# Reshaping a minibinder for muscle fatty acid-binding protein

The target is muscle fatty acid-binding protein from Elateroidea.

Target sequence: MALDAFLGKKYKLESSENFDEYLKAIGVNIMLRKVANTASPVVELTKSGDQYTISSVTTFRTIVVSFKDGVEFETDTVDGRKVKSTITVDGTTLHEVQKDASGKEHTIDRLFSENEIKMVLKYDDIVCIRIYKSQ

Starting binder: QEERKLSFYIYKDGDDFILRAFDEKGNEVLEAPYDSENDAVNAALALYATAKISYSSGEIKTYRAKSDKGRATLNYLFRQ

Modelled complex:
């Protein structure tokens, strides 16, 4: 598993491009966008058996998401509704597709390398790029 | 683990209500202006379900979130 080379490594957010525009497009009010834009997460991927776990550590709290490759799971969306999400492993990329009850999709790609994670968030015509650098 | 160790302050600066948050070491981890006191309070409640907020008057108020929606939204955003 090519992705396994990066298990246990910590990556800290270094730059964001279009994040506020992305958050606005997906319906996050300005009050919460101000808090989100101040977060500087440290991300780590781990694996136990066939279960992957992504942890995101911020000054405010730690968020943990666990998934199996290609197995759909339910998670909350920005407005408190439930969405179905599927994360697939493709080489050194985690490809996430979320589809809400209205059928609207957005994608989140996490491209892992020794020195960084390139996170690509797409919704409608907006592409948000977030770069995490290895610590 | 959920952290409930931030100190919150709200003060008025012109027409803005400034929310400041400090960690236990005294470092400022959030400073943001809001259009109303209620918006600033709700931002703190999106971080913690219960927030103890100090005001420039010397008054200290404790607030409790009426729902989990703000916290759930921030949980989603902090994964990004």
């Amino acid at each position: 598993m090519a992705l396994d080379a990066f298990l246990g490594k910590k990556y800290k957010l270094e730059s964001s491009e279009n994040f506020d525009e992305y958050l606005k497009a997906i319906g996050v009010n300005i009050m919460l966008r101000k808090v989100a834009n101040t977060a500087s997460p440290v991300v780590e991927l781990t694996k136990s058996g066939d279960q992957y776990t992504i942890s995101s550590v911020t000054t405010f709290r730690t968020i943990v998401v666990s998934f199996k490759d290609g197995v759909e799971f339910e998670t909350d969306t920005v407005d408190g509704r439930k969405v179905k999400s599927t994360i697939t492993v493709d080489g050194t990329t985690l490809h996430e597709v979320q589809k809400d009850a209205s059928g609207k999709e957005h994608t989140i790609d996490r491209l892992f390398s020794e020195n960084e994670i390139k996170m690509v968030l797409k919704y409608d015509d907006i592409v948000c790029i977030r770069i995490y650098k290895s610590q | 683990q959920e952290e409930r160790k931030l100190s919150f302050y709200i003060y008025k600066d012109g027409d803005d209500f400034i929310l400041r948050a400090f960690d236990e070491k005294g470092n400022e981890v959030l400073e943001a202006p809001y259009d109303s006191e209620n918006d600033a309070v709700n931002a703190a409640l999106a971080l913690y379900a219960t927030a103890k907020i100090s005001y420039s008057s010397g008054e200290i108020k404790t607030y409790r979130a009426k729902s989990d929606k703000g916290r759930a939204t921030l949980n989603y955003l902090f994964r990004q």

Every structure and binding outcome here came from computation rather than experiment.

## Step 1: L6F and Y76F

Here is what L6F and Y76F did to the binder: they left its predicted affinity about the same. In the first strand, F6 rested against target F60, as leucine had. In the second helix, losing the hydroxyl of Y76 removed hydrogen bonds to target Q98 and H106, but the ring still lay against target T77 and V78. This suggests those bonds were dispensable. The starting design remained the current lead.

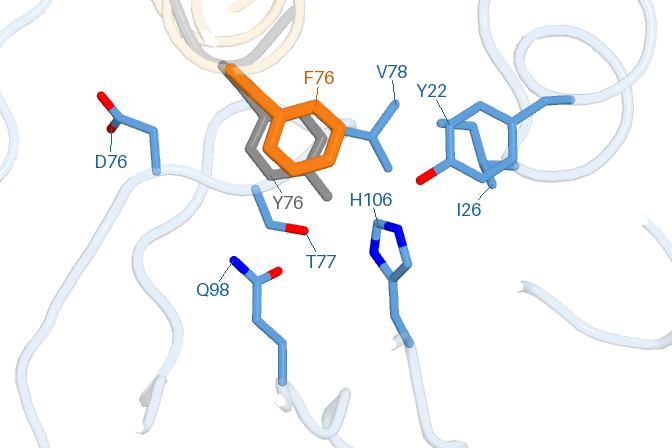
Y76F near target T77, V78, Q98 and H106, with the old side chain gray, the new one orange and target residues blue. These views use one predicted model apiece and draw its polar contacts as dashes; the description keeps to bonds found in a majority of the models.

## Step 2: N75S and F78Y

Carrying N75S and F78Y in its second helix, the binder was predicted to bind much like the current lead. Serine preserved the hydrogen bond to target R61 but no longer reached target I63. Y78 lost target V35 while staying against A39, T58, F60 and R61, so the site seemed to tolerate another aromatic ring. Neither replacement was kept.

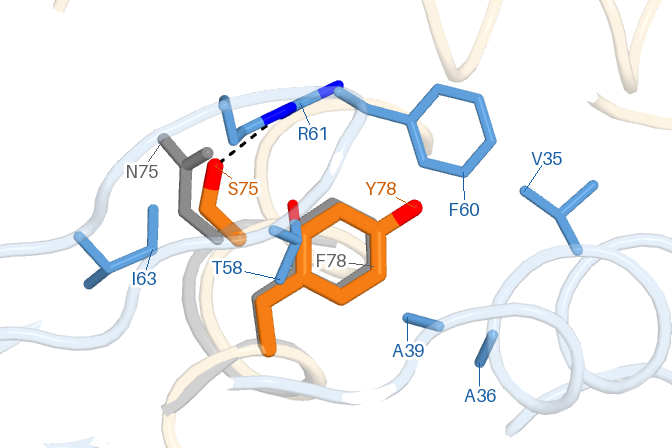
F78Y and N75S among target V35, F60, R61 and I63.

## Step 3: A72V, Y76F and F78N

With A72V, Y76F and F78N, all in the second helix, the modelled hold on the target loosened sharply. No reliable pose emerged, and the variant was dropped. Y76F had been tolerated earlier, and A72 had only grazed target D76. Suspicion therefore falls on F78N, which put a small polar group where a ring had met target V35, A39 and F60, though this step did not isolate it.

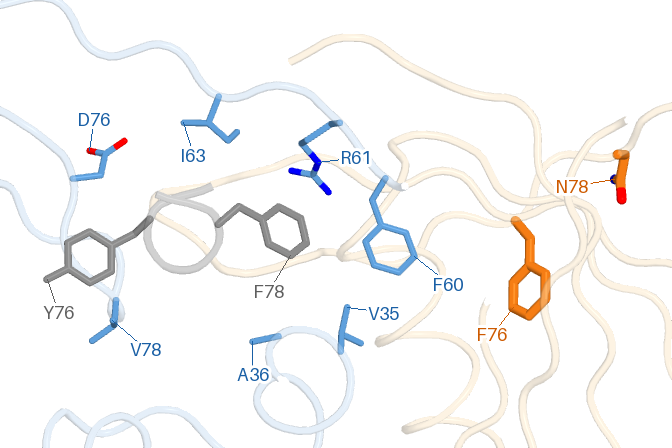
F78N and Y76F laid onto the earlier pose, near target V35, F60 and V78.

## Step 4: A32V and L47M

A32V and L47M had little effect on predicted affinity and were not retained. Binder V32, in the third strand, touched target K34 as alanine had. M47, in the first helix, preserved leucine's contacts with target V35 and F60 and its backbone hydrogen bond to R61. Methionine is similarly sized and nonpolar, which probably explains the easy exchange.

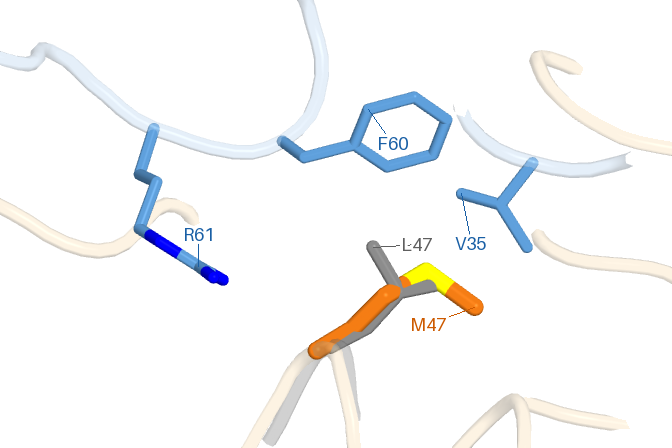
L47M beside target V35, F60 and R61.

## Step 5: T73V and L74F

Carrying T73V and L74F in its second helix, the binder was predicted to bind far worse than the current lead. T73 had hydrogen-bonded to the backbone of target V78, which valine's side chain cannot do. L74 had nestled against target L32 and V35, where a rigid ring might fit poorly. Without a trustworthy pose, neither explanation could be checked, and both replacements were discarded.

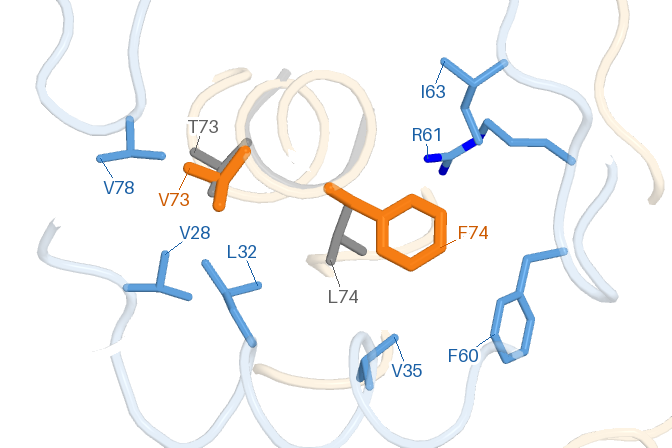
L74F and T73V near target L32, V35 and V78.

## Step 6: P33G

With P33G, the predicted hold on the target was essentially unchanged. This third-strand proline had only brushed target K34, whereas glycine formed a backbone hydrogen bond to it. The new bond brought no evident benefit, so proline stayed.

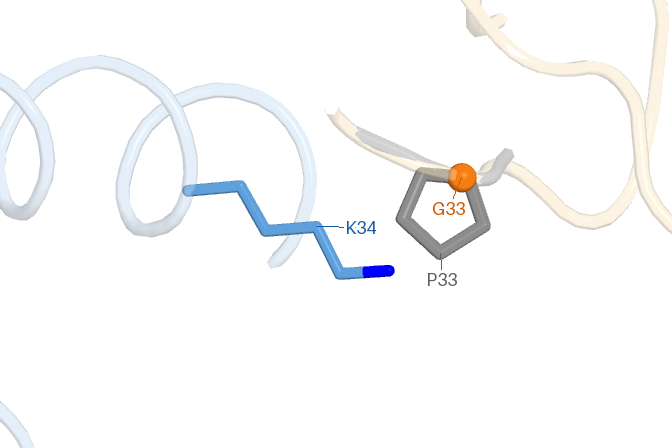
P33G beside target K34.

## Step 7: V41I

Here is what V41I did: it kept computed affinity roughly level. Neither valine nor isoleucine at this first-helix position made lasting contact with the target, so the extra carbon had little to offer the interface. The current lead stood.

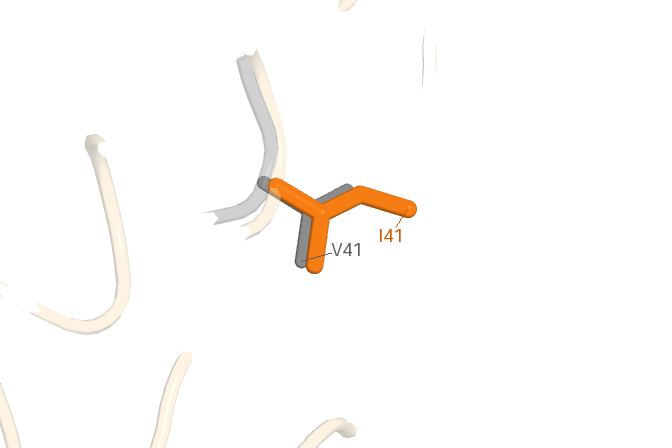
V41I, with no target residue close enough to be drawn.

## Step 8: Q1M and L47K

Carrying Q1M and L47K, the binder was expected to bind far worse than the current lead. No dependable pose was found, and the pair was rejected. The terminal Q1 had scarcely met target T62, making L47K the likelier cause. Unlike the tolerated methionine, lysine would bring a positive charge to the nonpolar target V35 and F60, close to the positive R61.

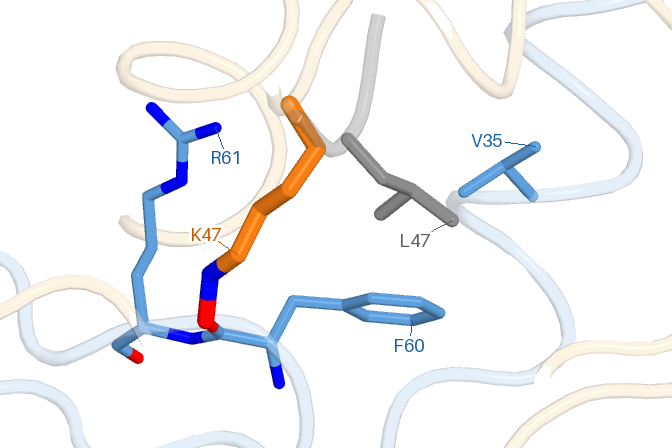
L47K near target V35, F60 and R61.

## Step 9: Y34N and A43K

With Y34N and A43K, the modelled hold loosened, and neither was kept. Binder Y34, in the third strand, had covered target M31 and K34 and hydrogen-bonded to the M31 backbone. The shorter asparagine made no stable contact. In the first helix, K43 touched target V35 as well as M31, but neighbouring binder residues lost contacts with the same target helix. Either removing the ring or crowding in a lysine could have been responsible.

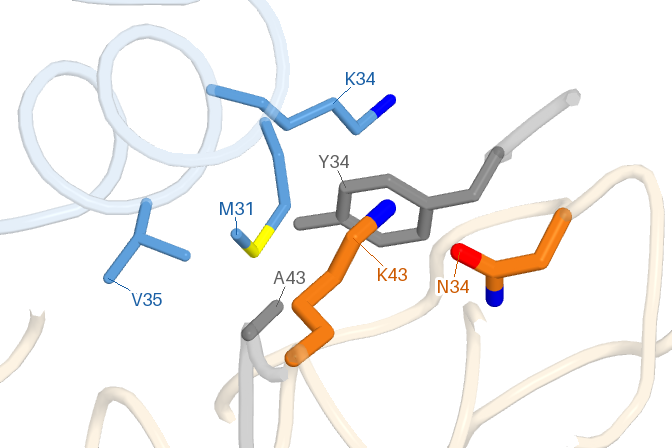
A43K and Y34N near target M31, K34 and V35.

## Step 10: A32L

A32L, on its own, raised the binder's predicted affinity. At this third-strand position, alanine and valine had reached only target K34, but leucine extended to V35 and T38 too. The longer nonpolar side chain apparently filled space along the target helix that smaller ones left open. This design became the current lead.

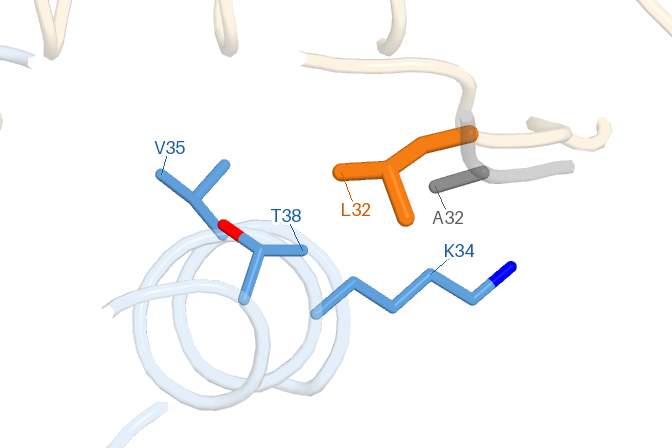
A32L against target K34, V35 and T38.

## Step 11: L74Y and F78Y

Carrying L74Y and F78Y, the binder was predicted to bind worse than the current lead, which stayed in place. Y74 left target L32 for F60 and R61 and hydrogen-bonded to T58. Y78 gave up target F60 and R61, shifting toward A36, P41 and I63. Since F78Y had been tolerated in step 2, the ring at 74 may have displaced its neighbour, at a cost that new hydrogen bonds did not repay.

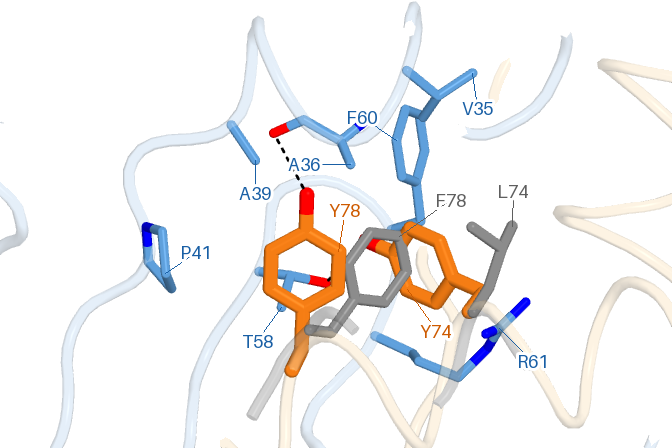
F78Y and L74Y among target A36, T58, F60 and R61.

## Step 12: A72R and Q80L

With A72R and Q80L, the predicted hold tightened, and both entered the current lead. In the second helix, R72 added contact with target D76 and a hydrogen bond to the backbone of target G80. At the binder's C terminus, L80 kept the backbone hydrogen bonds to target R130 and Y132. It lost target M119 but still lay against F19 and L121, nonpolar surroundings that plausibly suit leucine better than glutamine. Either replacement could have supplied the gain.

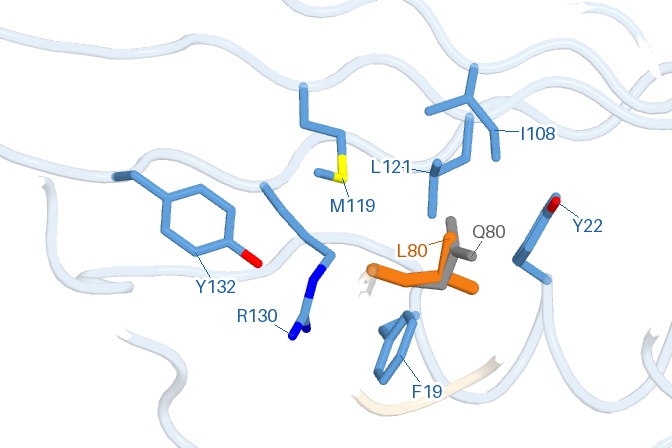
Q80L among target F19, L121, R130 and Y132.

## Step 13: E3R and R71S

Here is what E3R and R71S did: they left predicted affinity about where it was. R3, in the N-terminal loop, brought a like charge close to target R61. S71, in the second helix, kept its backbone hydrogen bond to that arginine and gained another bond to it. The effects may have cancelled, or both may have been small. Neither was adopted.

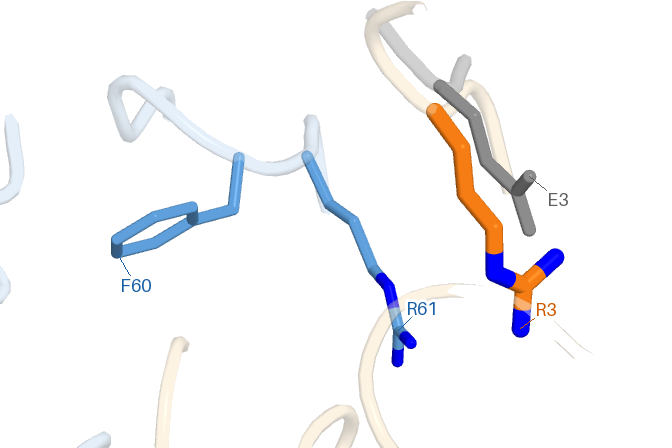
E3R beside target F60 and R61.

## Step 14: Q1W and L74W

Carrying Q1W and L74W, the binder was expected to bind far worse than the current lead and was set aside. W1 lay against target R61 instead of I63. W74 added target A36 to L32 and V35, but binder L77 lost A36, and binder A46 lost its backbone bond to target R61. Every aromatic residue tried at 74 had accompanied a decline, suggesting limited room, although each came with another replacement.

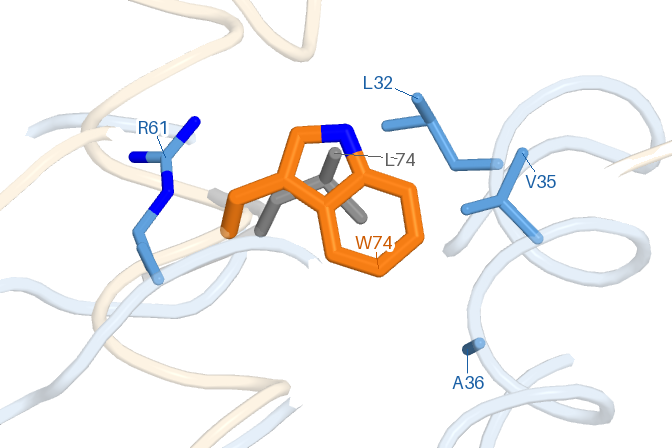
L74W near target L32, V35, A36 and R61.

## Step 15: V29I and R72Q

With V29I and R72Q, the computed hold barely changed, so the current lead was retained. In the third strand, I29 reached target F60 as well as T59. Q72 lost arginine's bond to target G80 and only skimmed D76 and T77. Unless I29 compensated, R72 was not essential, which hints that Q80L mattered more in step 12.

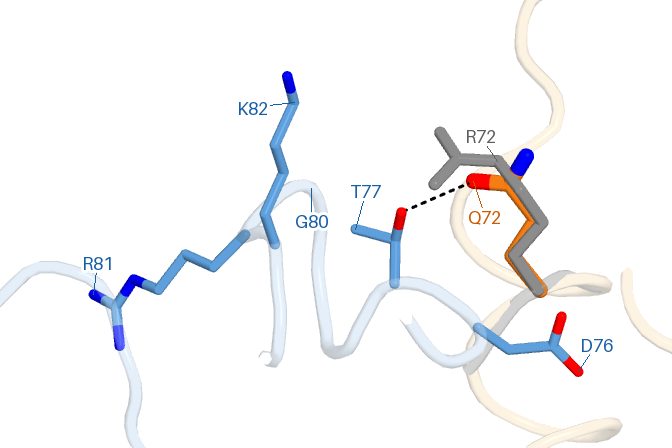
R72Q near target D76, T77 and G80.

## Step 16: E2S and G70Y

Together, E2S and G70Y raised predicted affinity, and both joined the current lead. In the N-terminal loop, S2 touched the target only lightly, without the earlier backbone hydrogen bond to target T62. In the second helix, glycine had hardly reached target L32, whereas Y70 covered both M31 and L32. Burying these nonpolar side chains under a ring is the more plausible source of the gain, though it was not tested alone.

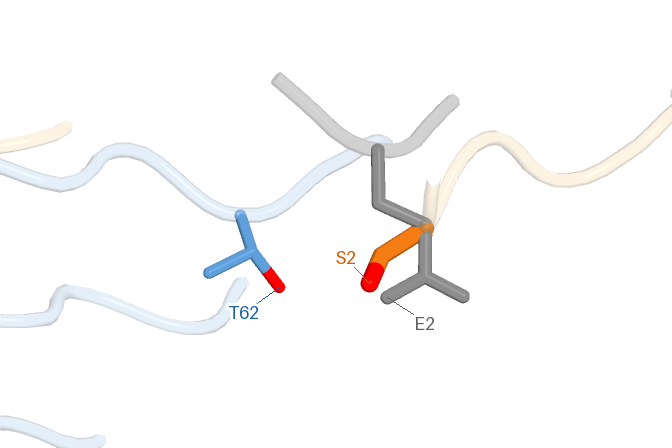
E2S beside target T62.

## Step 17: R4P, A46V and Y76M

Carrying R4P, A46V and Y76M, the binder was predicted to bind worse than the current lead. P4, in the N-terminal loop, lost arginine's hydrogen bond to the backbone of target T59. Where Y76 had spread across target D76, T77, V78 and Q98, methionine touched only V78. V46, in the first helix, gained target M31 and L32, but the losses seemingly outweighed this. None was kept.

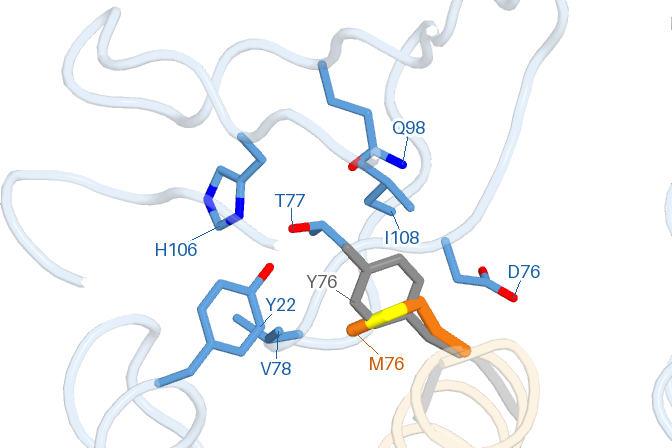
Y76M near target D76, T77, V78 and Q98.

## Step 18: D39W, A43F and Y76Q

With D39W, A43F and Y76Q, the modelled hold loosened greatly, and the variant was abandoned. In the first helix, W39 still met target M31, while F43 traded M31 for V35. Binder L32 lost target K34 and V35, perhaps crowded out by the added bulk. Q76 hydrogen-bonded to target T75 but gave up the ring's contacts with T77, V78 and Q98. Crowding and lost packing may both have contributed.

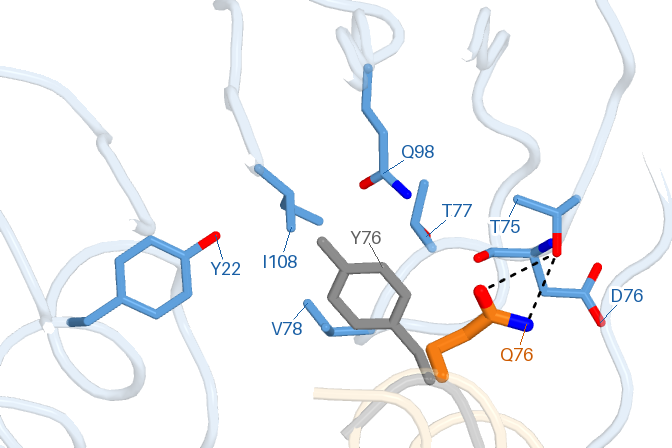
Y76Q near target T75, D76, T77 and V78.

## Step 19: L32I, Y48N and R64K

Here is what L32I, Y48N and R64K did: they raised predicted affinity, and all were carried forward. Binder I32 met the same target K34, V35 and T38 as leucine. Neither N48, in a loop, nor K64, in the fifth strand, made sustained target contact. Elsewhere, binder E3 gained a salt bridge to target R61, and binder Q1 and F78 gained hydrogen bonds. A subtle repositioning is possible, but the replaced residues' own contacts did not explain the gain.

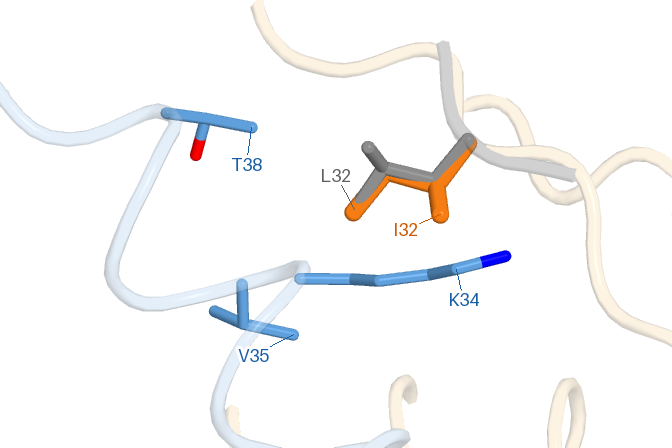
L32I against target K34, V35 and T38.

## The final design

The step 19 design was the best overall, with a confidently modelled interface and far stronger predicted binding than the start. Relative to that start, it carried E2S, A32I, Y48N, R64K, G70Y, A72R and Q80L.

Final binder: QSERKLSFYIYKDGDDFILRAFDEKGNEVLEIPYDSENDAVNAALALNATAKISYSSGEIKTYKAKSDKYRRTLNYLFRL

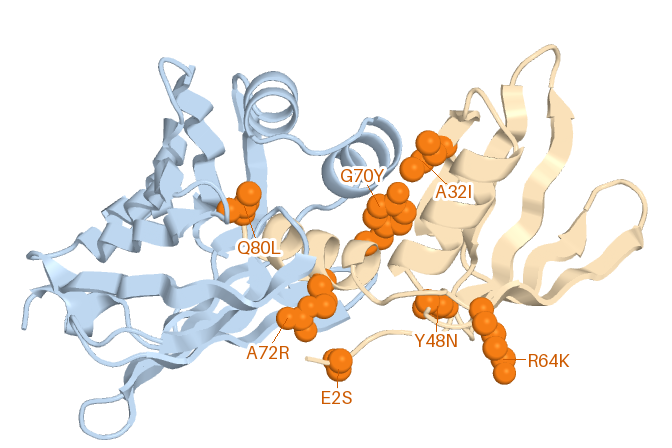
The final complex, with the target pale blue, the binder pale orange and side chains that differ from the start as orange spheres.

## What this target wants from a binder

The predictions favor well-fitted nonpolar cover for the target helix bearing M31, L32, K34, V35 and T38. Leucine or isoleucine suits binder position 32, where leucine gave the only gain traced to a single replacement. The better designs also had tyrosine at binder positions 34 and 70, alanine at 43 and leucine at 74.

Around target F60, the models favor leucine or methionine at binder position 47 and an aromatic ring at 78. Neighbouring target R61 was held by backbone hydrogen bonds from binder 46, 47 and 71, along with the binder's N75 and E3, although those two side chains appeared replaceable.

Further along the binder, the predictions favor keeping T73 and a ring at 76 against target V78, with the ring seemingly more important than its hydroxyl. Leucine at 80 suits target F19, I108 and L121, while its backbone bonds to target R130 and Y132.

The choices to avoid are aromatic bulk at binder position 74, large side chains at 43, lysine at 47, and removal of the rings at 34, 76 or 78. These warnings are inferences from combined replacements. Overall, the predictions favor filling open nonpolar space without displacing existing contacts, and an added hydrogen bond was seldom enough.